# Designing a minibinder against a VapC family toxin

The target is a type II toxin-antitoxin system VapC family toxin from Nostocales.

Target sequence: MAYLIDTNIILIIAQPHHPMCPESLNALATLRRKQETCYLTHQNLVEFWHSATRPVEKNGLGMSLIAAEAELEKLENFFPILPDIPEIYQHWKQIVIEYGVMGVNVHDARLVAVMFAHQITHLLTFNMSDFKRYGNKITPVHPNTLLI

Starting binder: SDGLLISIAEFLVEIAKQAREKPSKADLARIDFLLVHLGQDDDPEIRAKVKEIMDILEKIKAAPEPDKELYDEMIKLSKELLEMFRRRYRRRQ

In silico complex, binder last:
């Protein structure tokens, strides 16, 4: 099966002391051992950079530009990147109108649009409730269900 | 690219040294992920070296207390893996 990785997963693994870091890394390794491909999209990487470089007092990771660049390069090596294609915007527009998606939820809808455009059905995420409305079209997967 | 793989293997060695000094579940999980990643190499000698390191990692995880000798062996094998990538890179220059 093919998986899309939610941005919060890559933010968590960039924080060695985060309580969910071991679980996230174990889930990714489990999928890799099963030869199930885990993808990122450009949206994941942009959101990673934004949160990684924000100050800690504003709920960012407070990373230097050098550290953020090094982490981004590792992510690009670890995971294949799904391209941005025109169908993503068309799916996103259709999703937000059809499901009445408002405010900050539009960003999660855009990840779902990527999944539709690339025919990816599984999403690795801690935020199961945020994707519940899409549950007839995608399968959110919590890292703790992938315990070795 | 071989240059990026060298950087990842250097990262593996550094984390293995950190885990030896201050054992942590996060560091062992990261070592495991890096080994799974590096073990997808086309070179069977690389895959075999990765398997040796993974076998040591499993012993470290199974030990009731941190065993410094197992960590030292993991570091040694990780340095050997790093040198294998460096030699491959030099041969391609």
């Amino acid at each position: 099966m093919a998986y899309l990785i939610d941005t919060n997963i890559i933010l968590i693994i960039a924080q060695p002391h985060h309580p969910m870091c071991p679980e996230s890394l174990n889930a990714l390794a489990t999928l890799r051992r099963k030869q199930e491909t885990c993808y990122l999209t450009h949206q994941n990487l942009v959101e990673f950079w934004h949160s990684a470089t924000r100050p800690v007092e504003k709920n960012g990771l407070g990373m230097s530009l050098i550290a953020a660049e090094a982490e981004l390069e590792k992510l690009e090596n670890f995971f294949p990147i799904l391209p941005d294609i025109p169908e993503i915007y068309q799916h996103w527009k259709q999703i937000v109108i059809e499901y009445g998606v408002m405010g900050v939820n539009v960003h999660d809808a855009r990840l779902v649009a990527v999944m539709f455009a690339h025919q990816i059905t599984h999403l690795l995420t801690f935020n199961m409730s945020d994707f519940k409305r899409y549950g007839n079209k995608i399968t959110p997967v919590h890292p703790n269900t992938l315990l070795i | 690219s071989d240059g990026l793989l060298i950087s990842i293997a250097e990262f593996l060695v550094e984390i293995a040294k950190q885990a030896r000094e201050k054992p942590s579940k996060a560091d062992l999980a990261r070592i495991d992920f890096l080994l799974v990643h590096l073990g997808q190499d086309d070179d069977p000698e690389i895959r075999a070296k990765v398997k040796e390191i993974m076998d040591i990692l499993e012993k470290i995880k199974a030990a009731p207390e941190p065993d410094k000798e197992l960590y030292d062996e993991m570091i040694k094998l990780s340095k050997e893996l790093l040198e294998m990538f460096r030699r491959r890179y030099r041969r391609r220059q």

Every structure and binding effect here is computed, and none is measured.

## Candidate 1

Q: Is methionine in place of the binder's Arg30 tolerated without loss of affinity?

A: Yes, predicted affinity is about the same. Arginine, on helix 2, hydrogen-bonds to the backbone of target Ile13 and rests against target Leu25. Methionine meets target Phe78 instead, in a different pose. The starting design remains the reference.

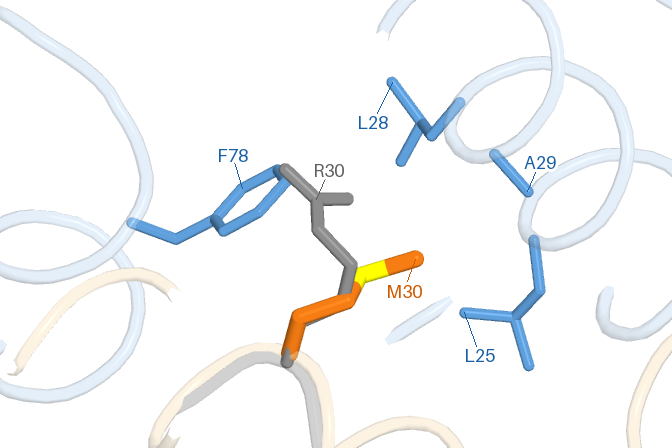
Methionine in place of Arg30 near target Leu25 and Phe78, with the old binder overlaid on the new pose (old side chain gray, new orange, target residues blue). Dashes in these pictures mark polar contacts in a single prediction; the description keeps to bonds found in a majority of the models.

## Candidate 2

Q: Would valine in place of Ile6, on helix 1, hurt the binder's grip?

A: No, it is predicted to improve it. Neither side chain touches the target steadily, so contacts don't explain the gain. This candidate becomes the reference.

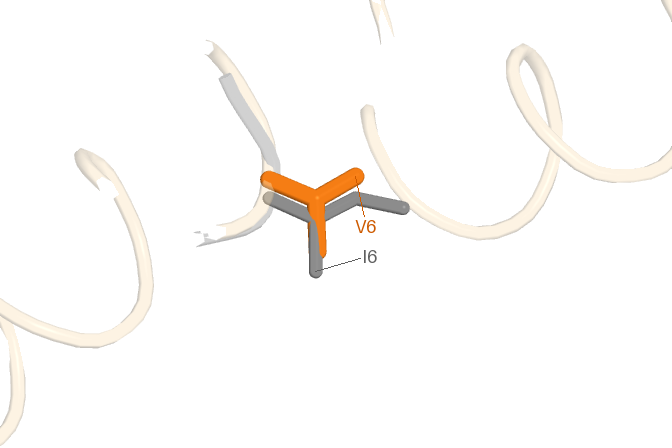
Valine in place of Ile6, with no target residue close enough to draw.

## Candidate 3

Q: Say whether tyrosine in place of Phe11, together with glutamate in place of Gln40, raises binding.

A: It does, by prediction. On helix 1, tyrosine lies against target Lys74 as phenylalanine did. On helix 2, glutamate turns a simple contact with target Arg32 into a salt bridge. Pairing opposite charges plausibly helps, but neither substitution is tested alone. Both enter the reference.

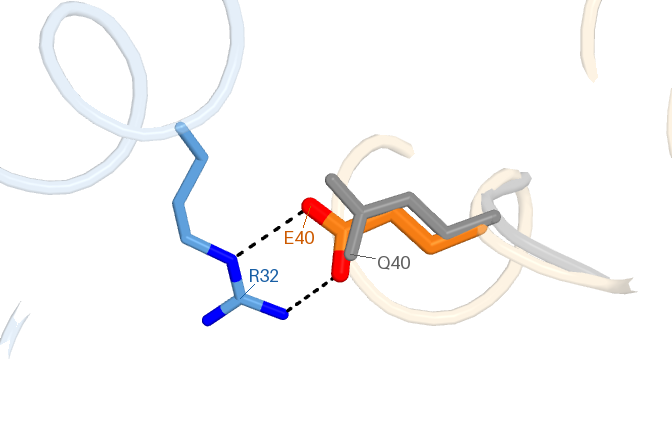
Glutamate in place of Gln40, beside target Arg32.

## Candidate 4

Q: Would leucine in place of Lys25 hurt how this binder sticks?

A: No, the prediction shows no real effect. Either side chain only grazes target Pro22 from helix 2, probably leaving a hydrophobic residue little to bury. Lysine stays.

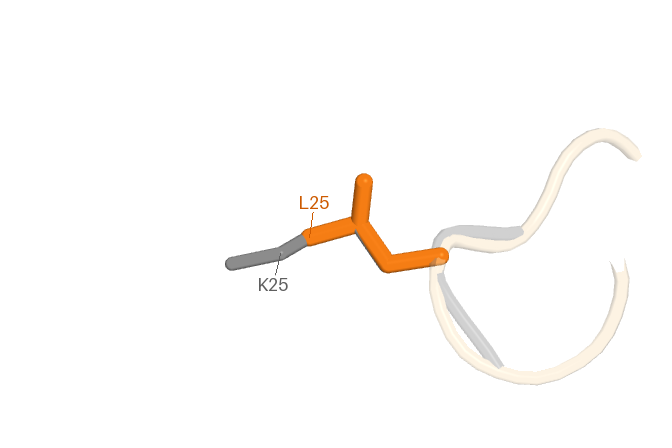
Leucine in place of Lys25, with no target residue within drawing range.

## Candidate 5

Q: True or false: asparagine in place of the binder's His37 strengthens binding.

A: False; predicted binding gets weaker. Histidine, on helix 2, hydrogen-bonds to target Arg32 and Asn77 and nestles against Asn77 and Phe78. Asparagine keeps the Arg32 bond and the Phe78 contact but loses Asn77. The smaller polar side chain may fill this space less well, and the reference stands.

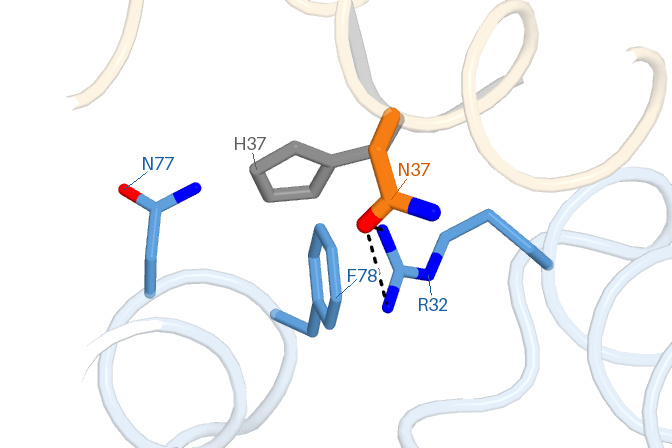
Asparagine in place of His37, with target Arg32, Asn77 and Phe78.

## Candidate 6

Q: Can the binder take tryptophan in place of Arg30 without losing affinity?

A: Yes, computed affinity is essentially unchanged. Tryptophan preserves arginine's bond to the target's Ile13 backbone and its Leu25 contact, while adding packing with Ile13 and Phe78. As with methionine, extra hydrophobic contact brings no clear gain, suggesting a permissive position. Arginine stays.

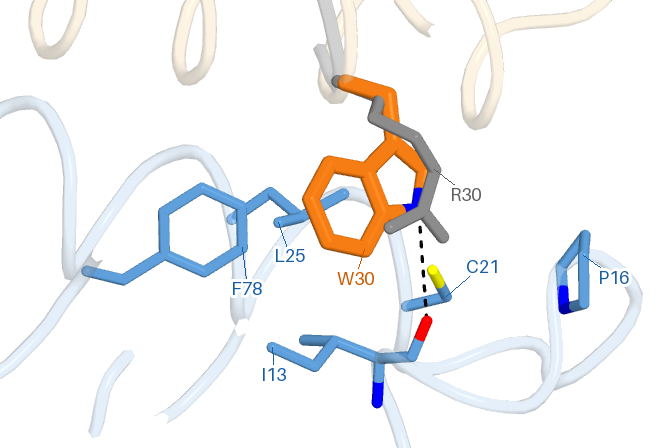
Tryptophan in place of Arg30, among target Ile13, Pro16, Cys21, Leu25 and Phe78.

## Candidate 7

Q: Would serine in place of Phe33 hurt the binder's grip?

A: Yes, it is predicted to weaken binding greatly. The phenylalanine ring reaches from helix 2 into a hydrophobic patch of target Leu25, Leu28, Ala29, Phe78 and Phe79. With small, polar serine, the binder cannot be placed reliably, probably because it has lost an anchor. The reference is unchanged.

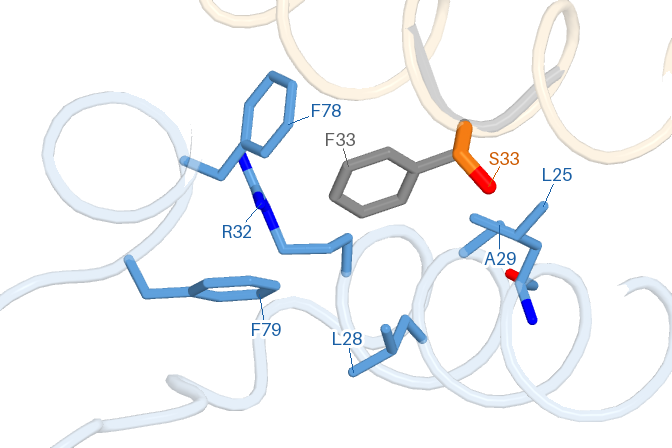
Serine in place of Phe33, overlaid on the earlier pose near target Leu28, Phe78 and Phe79.

## Candidate 8

Q: Say whether leucine in place of Phe33, combined with serine in place of His37, raises binding.

A: It doesn't; predicted binding falls steeply. Neither new residue holds steady contact, whereas the originals engaged the target's hydrophobic patch, Arg32 and Asn77. The pose shifts, and binder Ala26 and Ala29 leave target Pro22. This candidate alone cannot apportion the loss, and neither substitution is kept.

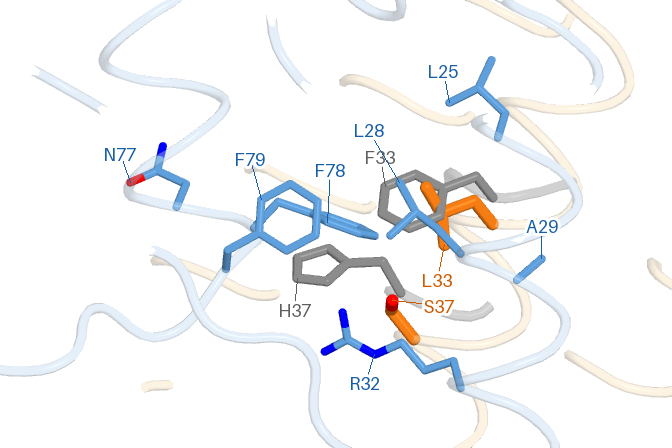
Leucine in place of Phe33 and serine in place of His37, with target Leu28, Arg32, Asn77 and Phe78.

## Candidate 9

Q: Would serine in place of His37, by itself, hurt how this binder sticks?

A: Yes, it's predicted to hurt badly. Serine retains the hydrogen bond to target Arg32 but gives up target Asn77 and Phe78. It is smaller than asparagine and fares worse, which suggests that bulk matters here. Histidine stays in the reference.

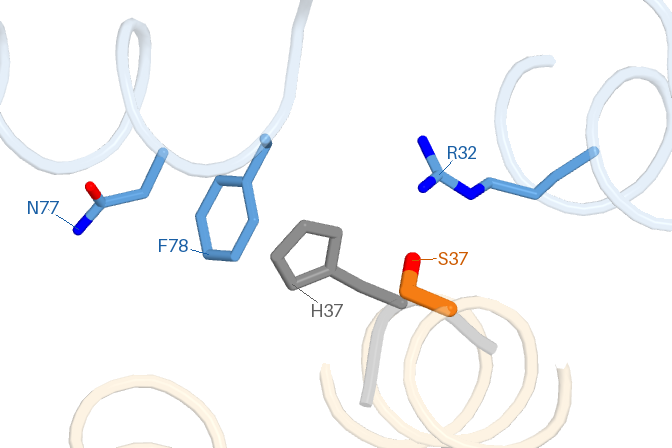
Serine in place of His37, with target Arg32, Asn77 and Phe78.

## Candidate 10

Q: True or false: valine in place of the binder's Phe33 strengthens binding.

A: False; modelled binding gets far weaker, and no trustworthy pose emerges. Valine is hydrophobic, but probably too short to span the target patch that the ring covers. It is not carried forward.

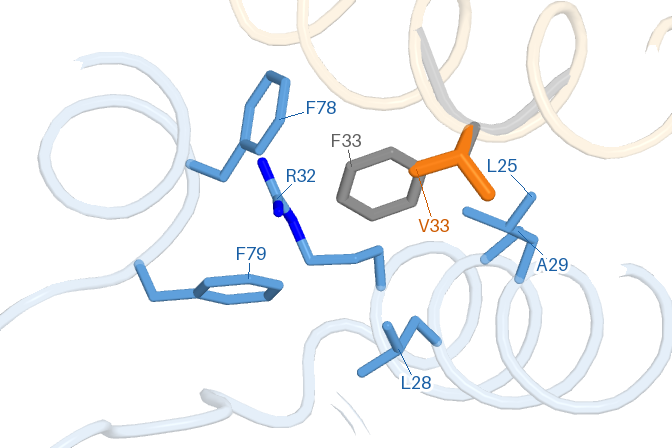
Valine in place of Phe33, overlaid on the earlier pose near target Leu28, Phe78 and Phe79.

## Candidate 11

Q: Is leucine in place of the binder's Phe33 tolerated on its own?

A: No, much of the predicted affinity is lost. Leucine still reaches target Leu28 and Ala29, but misses Leu25, Phe78 and Phe79. Binder His37 also lets go of target Asn77. A flat ring seems to suit the target's phenylalanines better than a branched chain does. Phenylalanine stays.

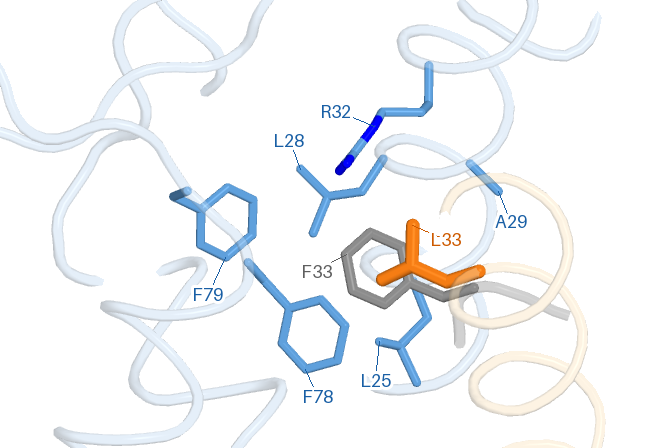
Leucine in place of Phe33, with target Leu25, Leu28, Ala29, Phe78 and Phe79.

## Candidate 12

Q: Would tyrosine in place of Phe33 hurt the binder's grip?

A: Yes, predicted binding weakens sharply. Tyrosine loses target Leu25, but keeps the rest of the patch and adds packing and a hydrogen bond with target Arg32. These contacts hardly explain so large a drop; perhaps the hydroxyl is costly to accommodate in hydrophobic surroundings. The reference holds.

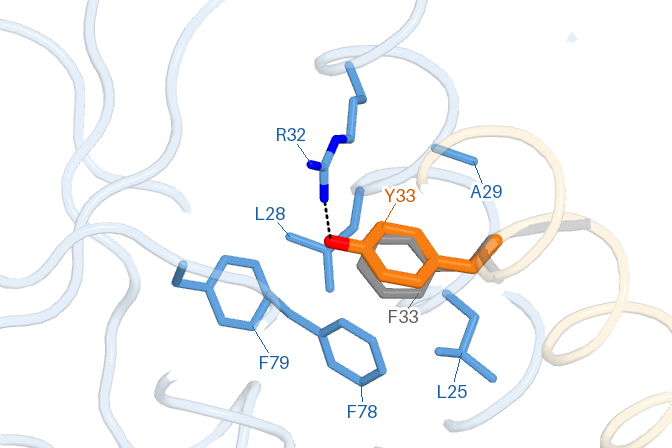
Tyrosine in place of Phe33, with target Leu28, Arg32, Phe78 and Phe79.

## Candidate 13

Q: Say whether aspartate in place of Val36, along with tryptophan in place of Glu40, raises binding.

A: It doesn't; computed binding is far lower, with no dependable pose. In the reference, valine on helix 2 leans against target Arg32 and Arg33, and glutamate forms a salt bridge with Arg32. Losing the nonpolar contact, the charge pair or both could be responsible. Neither substitution is kept.

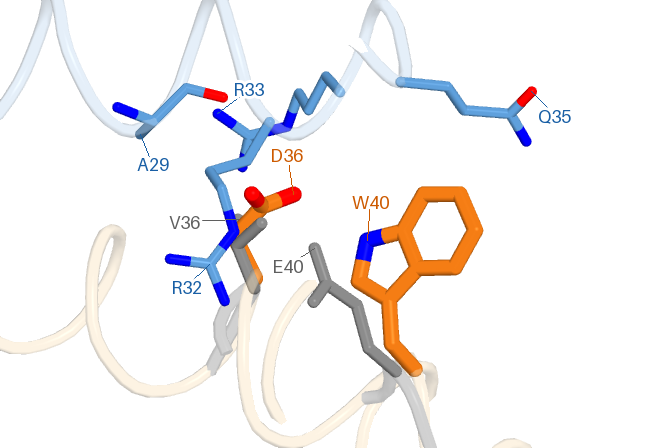
Aspartate in place of Val36 and tryptophan in place of Glu40, overlaid on the earlier pose near target Arg32 and Arg33.

## Candidate 14

Q: Would threonine in place of Ile8 hurt how this binder sticks?

A: No, it's predicted to help. Isoleucine, on helix 1, touches target Asn77 and Phe78. Threonine keeps Phe78 and hydrogen-bonds to Asn77, while binder His37 releases Asn77 and settles against target Arg32. A small branched side chain with a hydroxyl plausibly suits this partly polar spot. This is the new reference.

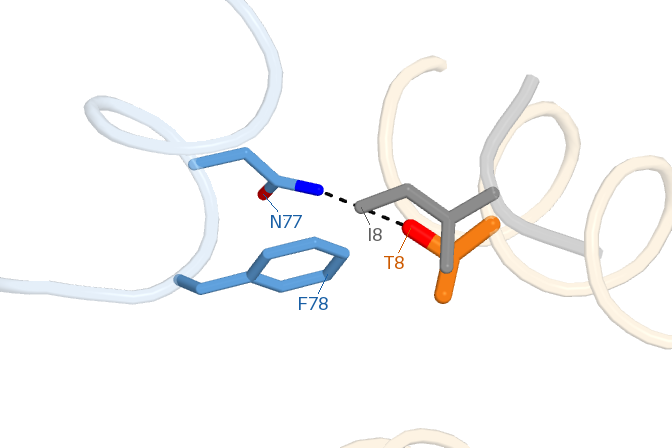
Threonine in place of Ile8, beside target Asn77 and Phe78.

## Candidate 15

Q: True or false: isoleucine in place of the binder's His37 strengthens binding.

A: True, predicted binding improves. Isoleucine gives up the hydrogen bond to target Arg32 but still fits against Arg32 and Phe78, although binder Thr8 loses its own Phe78 contact. Asparagine and serine kept that bond and fared worse, so nonpolar bulk appears more valuable. Isoleucine joins the reference, and is tested only with Thr8 already bonding to target Asn77.

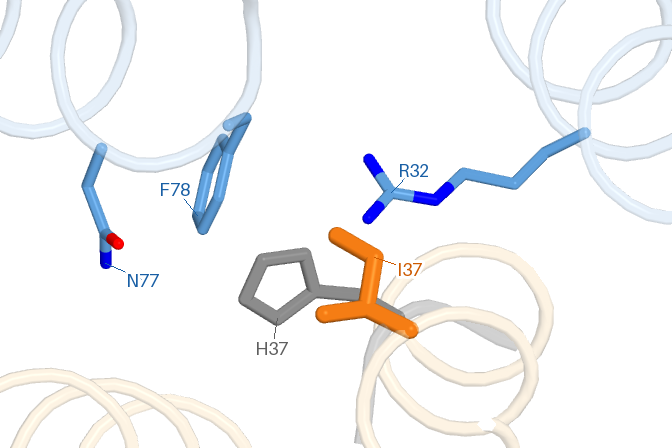
Isoleucine in place of His37, with target Arg32, Asn77 and Phe78.

## Candidate 16

Q: Is glutamate in place of the binder's Tyr11 tolerated without loss of affinity?

A: No, predicted affinity drops. Tyrosine now lies against target Lys74 and Phe78. Glutamate keeps Lys74 and adds a salt bridge to it, but loses Phe78. The charge pair apparently cannot repay the lost aromatic packing, so tyrosine stays.

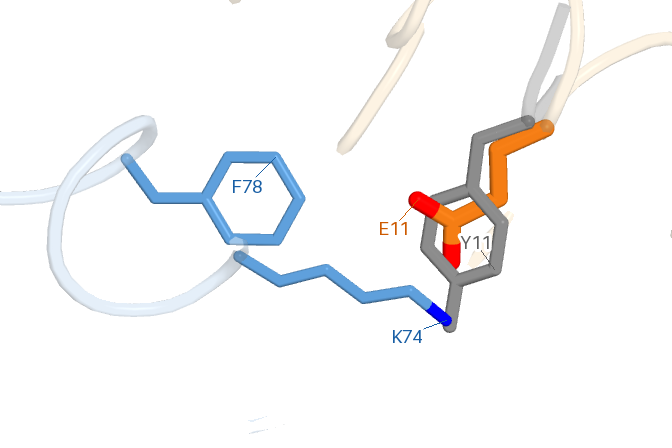
Glutamate in place of Tyr11, with target Lys74 and Phe78.

## What this target wants from a binder

The best design is candidate 15, carrying Val6, Thr8, Tyr11, Ile37 and Glu40. It is predicted to bind far better than the start, through a confidently modelled interface.

Final binder: SDGLLVSTAEYLVEIAKQAREKPSKADLARIDFLLVILGEDDDPEIRAKVKEIMDILEKIKAAPEPDKELYDEMIKLSKELLEMFRRRYRRRQ

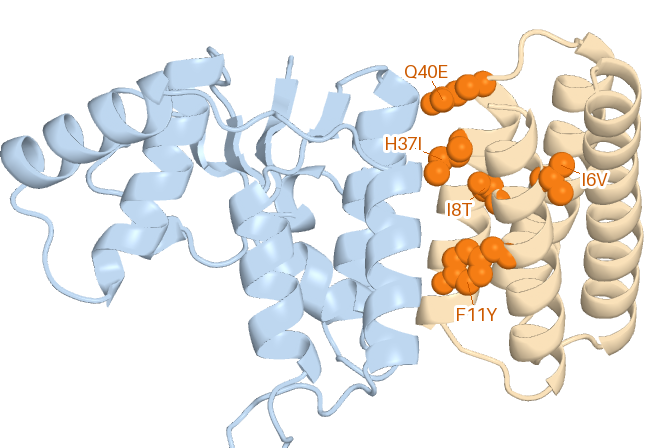
The final complex, with the target pale blue, the binder pale orange and side chains that differ from the start as orange spheres.

On the binder's helix 2, the predictions favor phenylalanine at 33, against target Leu28, Ala29, Phe78 and Phe79, and a substantial nonpolar residue such as isoleucine at 37. They also support keeping Val36 and Glu40 beside target Arg32, although neither is tested alone. Binder positions 25 and 30 tolerate the substitutions tried without gaining from them.

On helix 1, they favor threonine at 8 to bond with target Asn77, an aromatic ring at 11 against target Lys74 and Phe78, and valine at 6 for reasons the contacts don't reveal.

They argue against replacing binder Phe33, even with tyrosine, against small polar residues at 37, and against trading the ring at 11 for a salt bridge.